# Side-chain replacements in a minibinder against an acetyltransferase

Target acetyltransferase (possibly a single domain): MMDNMLYIVPYTAEHGRFILSCQMNHKLMDKDAQFDGDAMNLVQEHLAFTGLVNNKPIFAAGMKMIWGQVAEGWVIATQDVWQHPIAVAKAIKKDFARVARKYNIKRVQTAVRSDFDKGIRFAKWLGLENEGLMKHYGFDGSDQYRYARIF

Starting 72-residue binder: MFLPAPMDDEELRKSFEKLIREWKKYIAMLKEKIANEKDGVKLEELKDELEEAQDDFEELLKLYKVFVAPNN

Backbone model:
């Protein structure tokens, strides 16, 4: 068990590139997911963190300030997170709370396409709550669910 | 923006079921260690570890319902 411990470190762009390259090999990303490559170039690294197992990145997560005390939350992950679901969920919840406390963030939110079942389950897994449907919200005109956590 | 890892539903089910079995074994092992431990400091450390493991197991079961058996 010690050999497979999840270890949290500051995020770097190399972590982001590694994780996204692993996702590209599975061809499961939809159109909205492709915009995340550009979003990774704009990551606020002080608000971001990476989870490692055996020195390999398995997820990265963070926040991007929107306004006031509100931030947009983001998570990227490889398939290896499913071998550590409790540790990953606890780490993301704990480190989102840490970042929220340090930077006086009261709300972290994200949008998930209403037809993206795995994204919806992922948001629920991380403790976000569905606040309703946002019609025609996406850049492509898609309907999306508002997910959020209040600190 | 959440970009979850690709999920094969059958592989996800197998992964959770394996973890549930492993957690049950781990909790059983801790209970056995507690029953045999005589040193009070080590005993309290084992009890704290067992409480954490039981809390984690409850969380694992909640995650299982969300991802594998959402039919309730």
């Amino acid at each position: 068990m010690m050999d497979n411990m999840l270890y949290i470190v500051p995020y770097t762009a190399e972590h982001g590139r590694f994780i996204l390259s692993c996702q590209m090999n599975h061809k499961l990303m939809d159109k909205d997911a492709q915009f995340d490559g550009d979003a990774m170039n704009l990551v606020q690294e002080h608000l971001a963190f990476t989870g490692l197992v055996n020195n390999k990145p398995i997820f990265a997560a963070g926040m991007k300030m929107i306004w006031g005390q509100v931030a947009e939350g983001w998570v990227i992950a490889t398939q290896d997170v499913w071998q550590h679901p409790i540790a990953v969920a606890k780490a993301i919840k704990k480190d989102f709370a840490r970042v929220a406390r340090k930077y006086n963030i009261k709300r972290v939110q994200t949008a998930v396409r209403s037809d993206f079942d795995k994204g919806i389950r992922f948001a629920k897994w991380l403790g976000l709550e569905n606040e309703g449907l946002m019609k025609h919200y996406g850049f492509d005109g898609s309907d999306q669910y508002r997910y959020a956590r209040i600190f | 923006m959440f970009l979850p890892a690709p999920m094969d539903d059958e592989e996800l089910r197998k992964s959770f079921e394996k973890l549930i079995r492993e957690w049950k074994k781990y909790i059983a092992m801790l209970k056995e260690k507690i029953a045999n431990e005589k040193d009070g400091v080590k005993l309290e450390e084992l009890k704290d570890e067992l409480e954490e493991a039981q809390d984690d197991f409850e969380e694992l079961l909640k995650l299982y319902k969300v991802f594998v058996a959402p039919n309730n």

The site has two parts. The binder's N-terminal loop runs beside the target strand from G73 to A77. Its two helices cover a helical surface of the target, where W82, P85, I86, F122 and W125 form a hydrophobic patch bordered by positively charged K90, K118 and R121.

All structures and binding effects here are inferred by computation, not observed in experiments. Each mutant is made from, and compared with, the working design, meaning the best-ranked sequence up to that point.

## L12D

Putting aspartate at position 12, in the binder's first helix, is predicted to weaken binding. L12 rests against target W82, whereas the mutant has no reliable modelled placement from which to read contacts. A short, charged side chain is probably a poor partner for the indole ring. Leucine stays.

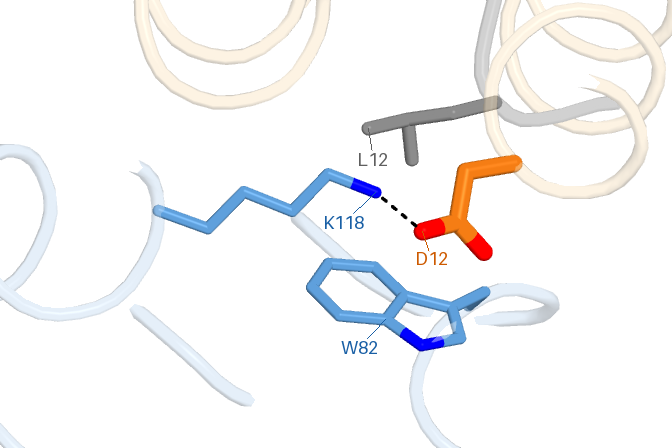
L12D near target W82 and K118, with the old side chain gray, the new one orange and target residues blue. Throughout, dashed lines are the polar contacts of just the one model drawn; a bond that most other predictions lack is treated as absent in the text.

## L12M

Methionine at the same position also ranks worse and is dropped. Again the complex is too uncertain to say what becomes of the contact with target W82. Since methionine is nonpolar but flexible and unbranched, the result suggests that shape matters here as well as hydrophobicity.

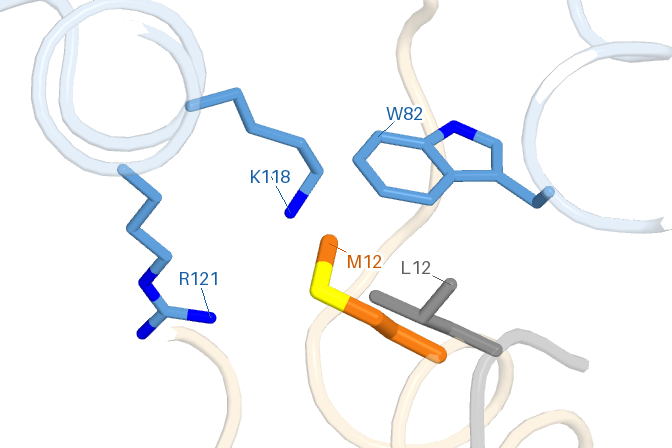
L12M beside target W82, K118 and R121.

## F2G

F2G, in the N-terminal loop, leaves the ranking about level. The phenylalanine lies against target residues including W74, V75, F122 and L126, while glycine makes no lasting contact. Backbone hydrogen bonds from binder M1 and L3 to the target strand disappear too. The contacts do not explain why this costs so little. The working design keeps F2.

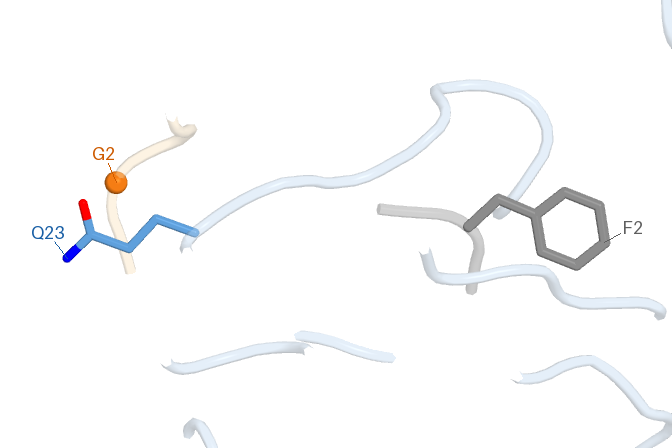
F2G near target Q23, with the old binder superimposed on the new pose.

## P4S

Replacing loop residue P4 with serine is predicted to strengthen binding. Proline leans on target F116. Serine instead hydrogen-bonds to target Q23 and pairs its backbone with target V75 and A77. The binder shifts, so that its F2 takes over from M1 in bonding to target V75.

Unlike proline, serine has a backbone NH and readily adopts an extended conformation, which plausibly helps it lie along a strand. P4S enters the working design.

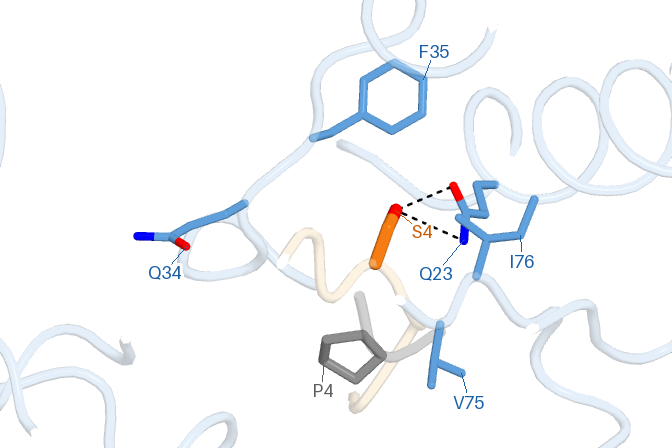
P4S near target Q23, V75 and I76, with the old binder overlaid on the new pose.

## M7D and W23F

Together, M7D in the loop and W23F in the first helix rank worse. M7 nestles among target W82, K118 and F122, but aspartate only grazes Q79 and K118 in a shifted pose. F23 retains the contact with target M2 and adds target M1 and I86. Lost methionine packing is a plausible cause, though this mutant cannot separate the replacements. Neither is kept.

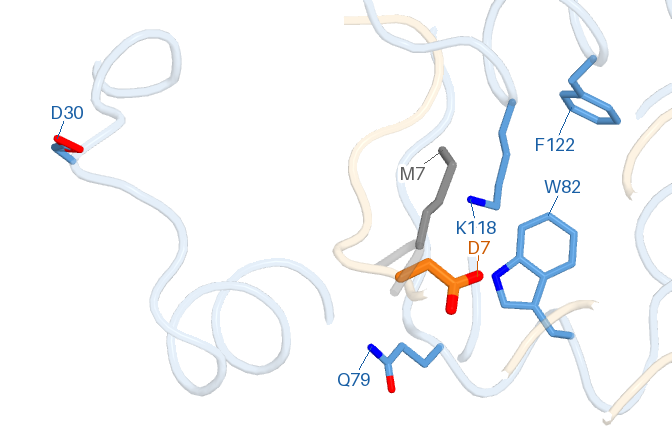
M7D with target Q79, W82, K118 and F122.

## V66A

Trimming V66 to alanine in the second helix makes little difference to predicted binding. Valine sits against target R121, which alanine hardly reaches. Elsewhere, binder S4 gains hydrogen bonds to the backbone of target A33 and F35, while binder F67 loses its bond to target R121. These changes may offset one another. V66 remains.

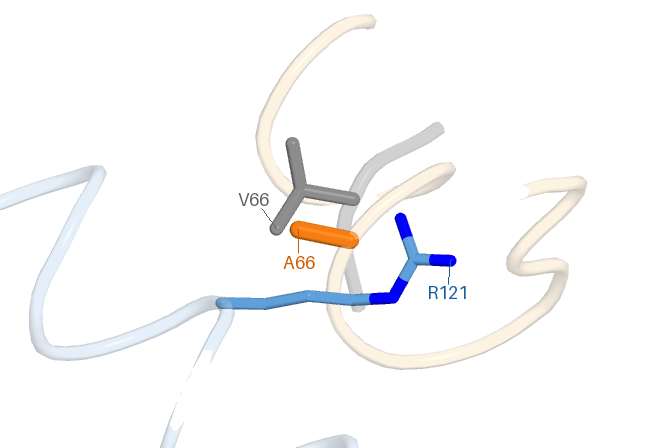
V66A next to target R121.

## M7E

On its own, M7E is predicted to weaken binding. Glutamate gives up methionine's packing against target W82, K118 and F122 and merely brushes Q79. The binder moves, and its S4 loses backbone pairing with target V75 and A77. Both acidic replacements fit the idea that this spot prefers a nonpolar side chain despite the nearby lysine, so M7 is retained.

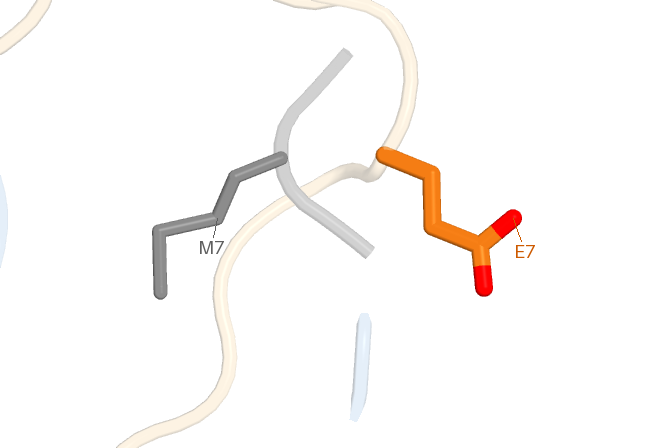
M7E with the old binder overlaid on the new pose and no target residue near enough to show.

## F67I

The F67I mutant, altered in the second helix, ranks far worse and is set aside. Phenylalanine spans target W82, R121, F122 and W125, whereas isoleucine holds on to R121 alone. Binder M7 also loses target F122, and binder L63 loses target I86. A broad, flat ring seems to connect the target's aromatic residues in a way that a shorter, branched side chain cannot.

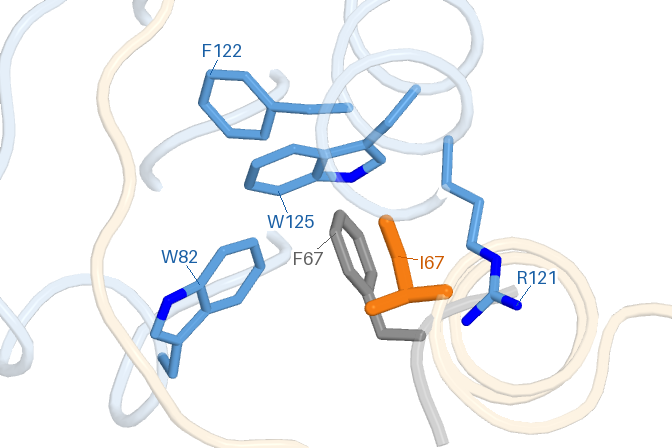
F67I among target W82, R121, F122 and W125.

## L12I

Isoleucine at position 12 ranks better and is carried forward. It meets target W82 just as leucine does, but the pose adjusts. Binder L3 and M7 now reach target F116, binder A5 reaches target A77, and M7 leaves target K118.

Alongside L12D and L12M, this suggests a preference for a branched hydrophobic residue. Branching closer to the backbone may seat the helix and adjoining loop more favorably.

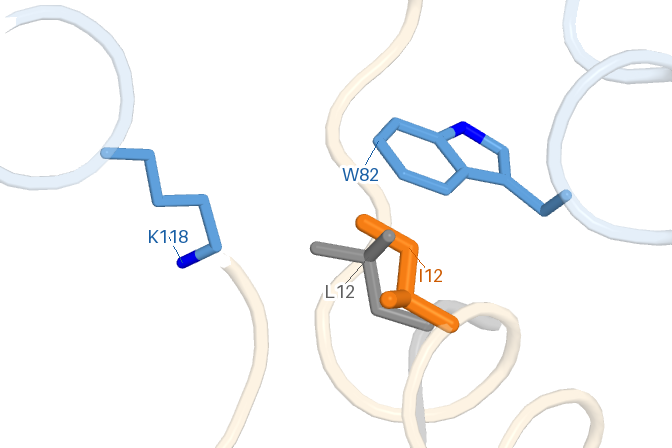
L12I beside target W82 and K118.

## E11Y and D56N

Combining E11Y in the first helix with D56N in the second is predicted to strengthen binding. E11 scarcely meets target H26 and Q79, while tyrosine lies against Q79 and W82 and hydrogen-bonds to Q83. At position 56, a salt bridge to target K90 becomes a neutral hydrogen bond.

Tyrosine's ring and hydroxyl look well suited to a partly aromatic, partly polar surface, but this pair alone cannot assign the credit. Both replacements join the working design.

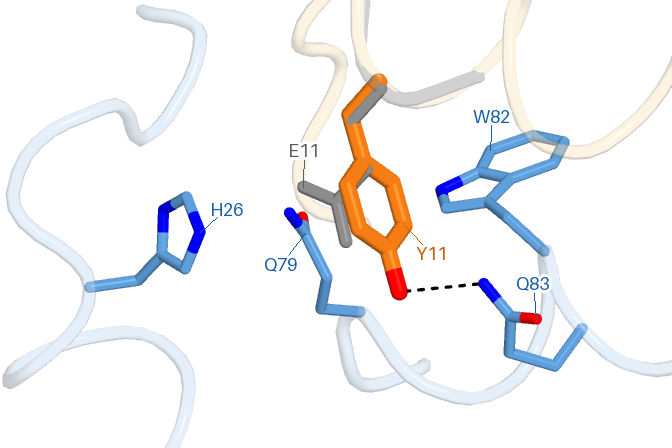
E11Y with target H26, Q79, W82 and Q83.

## L19Y

With tyrosine in place of L19 in the first helix, the design ranks worse. Leucine contacts target P85. Tyrosine keeps that contact, extends to target Q83 and I86, and hydrogen-bonds to target D3 and the Q83 backbone. However, binder S15 stops packing against target W82, and binder W23 parts from target I86. The larger ring may gain its contacts at its neighbors' expense. L19 stays.

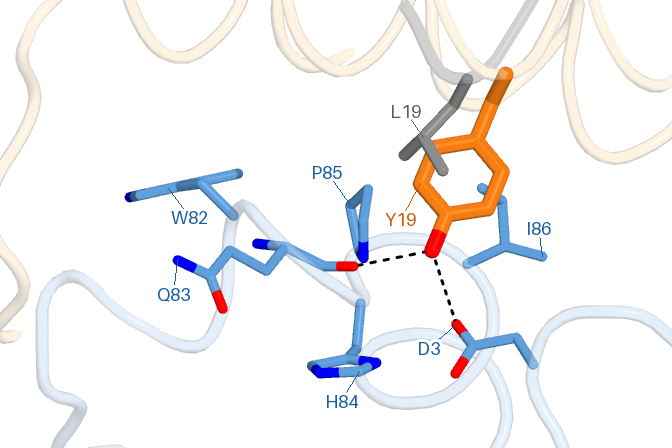
L19Y near target D3, Q83, P85 and I86.

## E59T

Predicted binding strengthens with E59T in the second helix, and the replacement is adopted. Both side chains touch target I86 and K90, so the visible gains lie nearby: binder D55 forms a salt bridge with K90, and binder N56 settles against I86. The compact threonine may let this stretch of helix fit the target more closely.

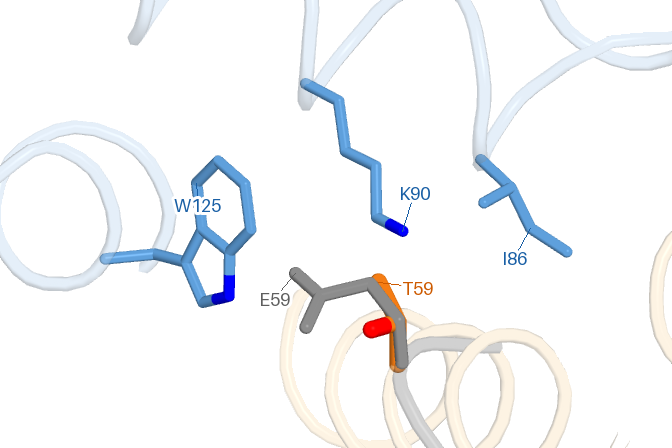
E59T alongside target I86, K90 and W125.

## D8Q and V66S

A mutant carrying both D8Q in the loop and V66S ranks far worse. Glutamine turns a marginal contact with target Q79 into a hydrogen bond and reaches target L28. V66 by now covers target R121, F122 and W125, and serine loses that packing, keeping only the backbone hydrogen bond to R121.

Valine may matter more here than when alanine is tested in the earlier pose, where it touches only R121. D8Q could also contribute, and both replacements are discarded.

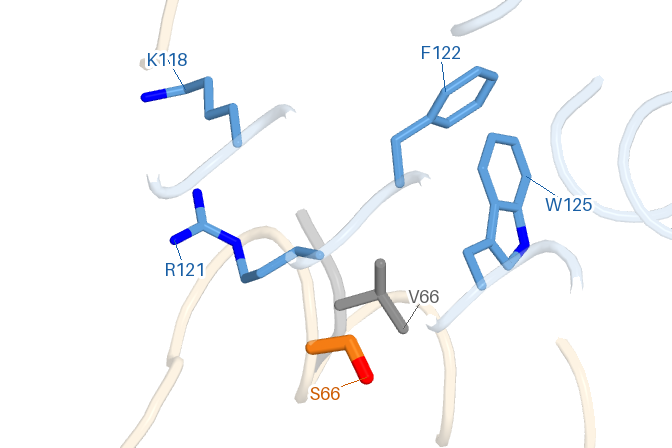
V66S facing target K118, R121, F122 and W125.

## V66W

Enlarging V66 to tryptophan is predicted to weaken binding greatly. The indole keeps target R121 and W125 but exchanges F122 for K124. Further along the helix, binder D55 and T59 lose their contacts with target K90. The ring may be too bulky for the helix to stay seated, and the working design retains valine.

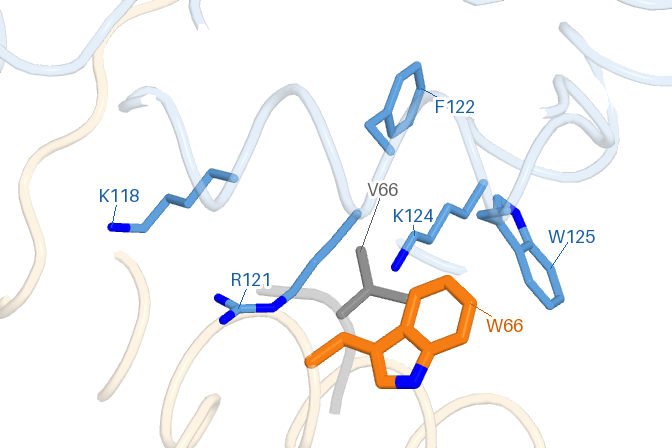
V66W with target R121, F122, K124 and W125.

## L63E

L63E, also in the second helix, ranks far worse and is not kept. Leucine sits among target P85, A89 and W125, while the mutant cannot be placed on the target with any certainty. Burying a carboxylate in those nonpolar surroundings would probably strip away its water without supplying a compensating partner.

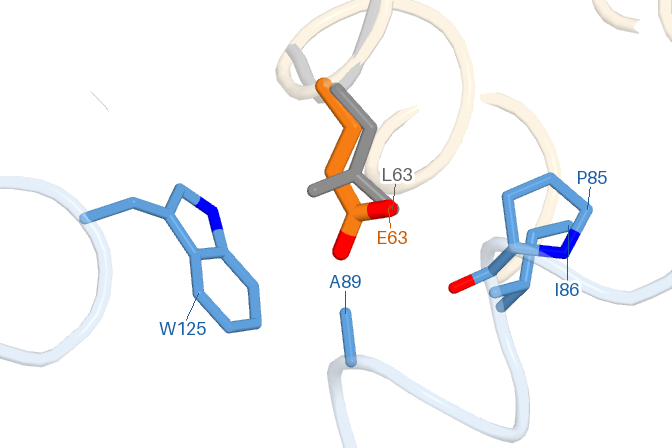
L63E overlaid on the earlier design's pose, near target P85, I86, A89 and W125.

## L63F

Phenylalanine at position 63 brings a large predicted loss of binding too. It touches target P85, A89 and W125, as leucine does, yet binder W23 and N56 lose target I86, and binder A5 loses target A77. Taken with L63E, this suggests that the position needs both nonpolar character and a particular size. Leucine is retained.

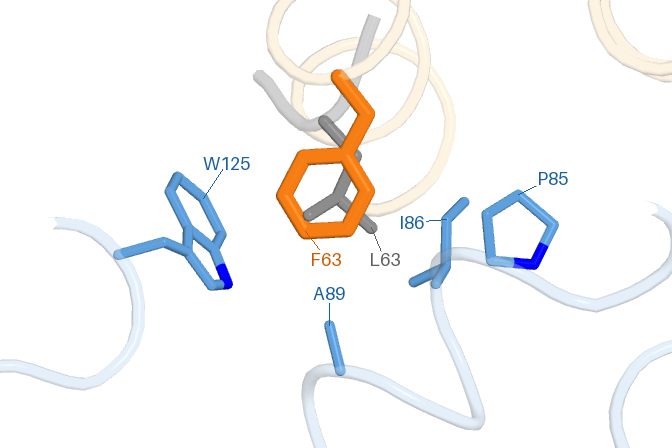
L63F among target P85, I86, A89 and W125.

## N56D

Returning N56 to aspartate ranks about the same, so asparagine stays. The hydrogen bond to target K90 becomes a salt bridge, and contact with target I86 persists. Binder D55 loses its own bridge to K90, so one charge pair may simply substitute for another. This points to E11Y as the likelier source of the earlier paired gain, although the background now includes T59.

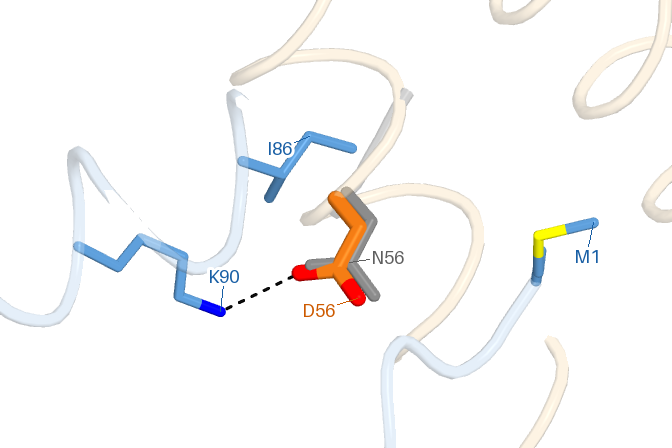
N56D near target M1, I86 and K90.

## The design with P4S, E11Y, L12I, D56N and E59T

The best design overall carries these five replacements. It ranks far better than the start, and its interface is predicted with confidence.

Final binder: MFLSAPMDDEYIRKSFEKLIREWKKYIAMLKEKIANEKDGVKLEELKDELEEAQDNFETLLKLYKVFVAPNN

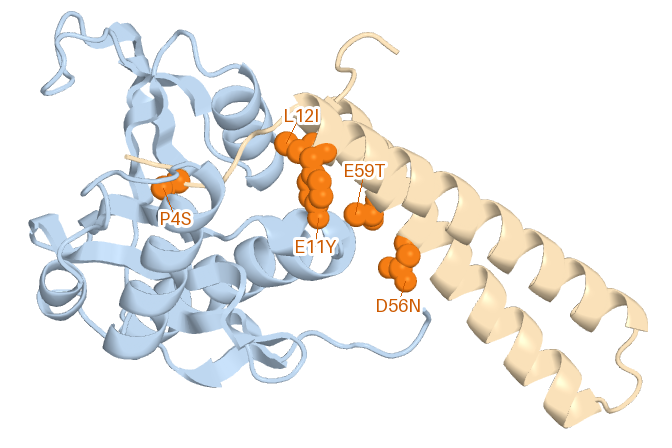
The final complex, with the target pale blue, the binder pale orange and side chains that differ from the start as orange spheres.

## What this target wants from a binder

The predictions favor an N-terminal loop whose backbone pairs with target V75 and A77, with serine preferred over proline at binder position 4. The aromatic side chain at position 2 appears dispensable, at least in the starting pose.

Around target W82, they favor nonpolar methionine at binder position 7, branched isoleucine at 12, an aromatic ring at 67 and probably tyrosine at 11. Against target P85 and W125, medium-sized aliphatic residues fare best, with leucine at binder positions 19 and 63 and valine at 66. Near target I86 and K90, compact threonine is preferred at 59, while 56 accepts asparagine or aspartate.

The predictions disfavor acidic residues at binder positions 7, 12 and 63, methionine at 12, isoleucine in place of the ring at 67, and bulky aromatics at 19, 63 and 66. In these models, a larger side chain is a poor trade when its neighbors lose their own contacts with the target.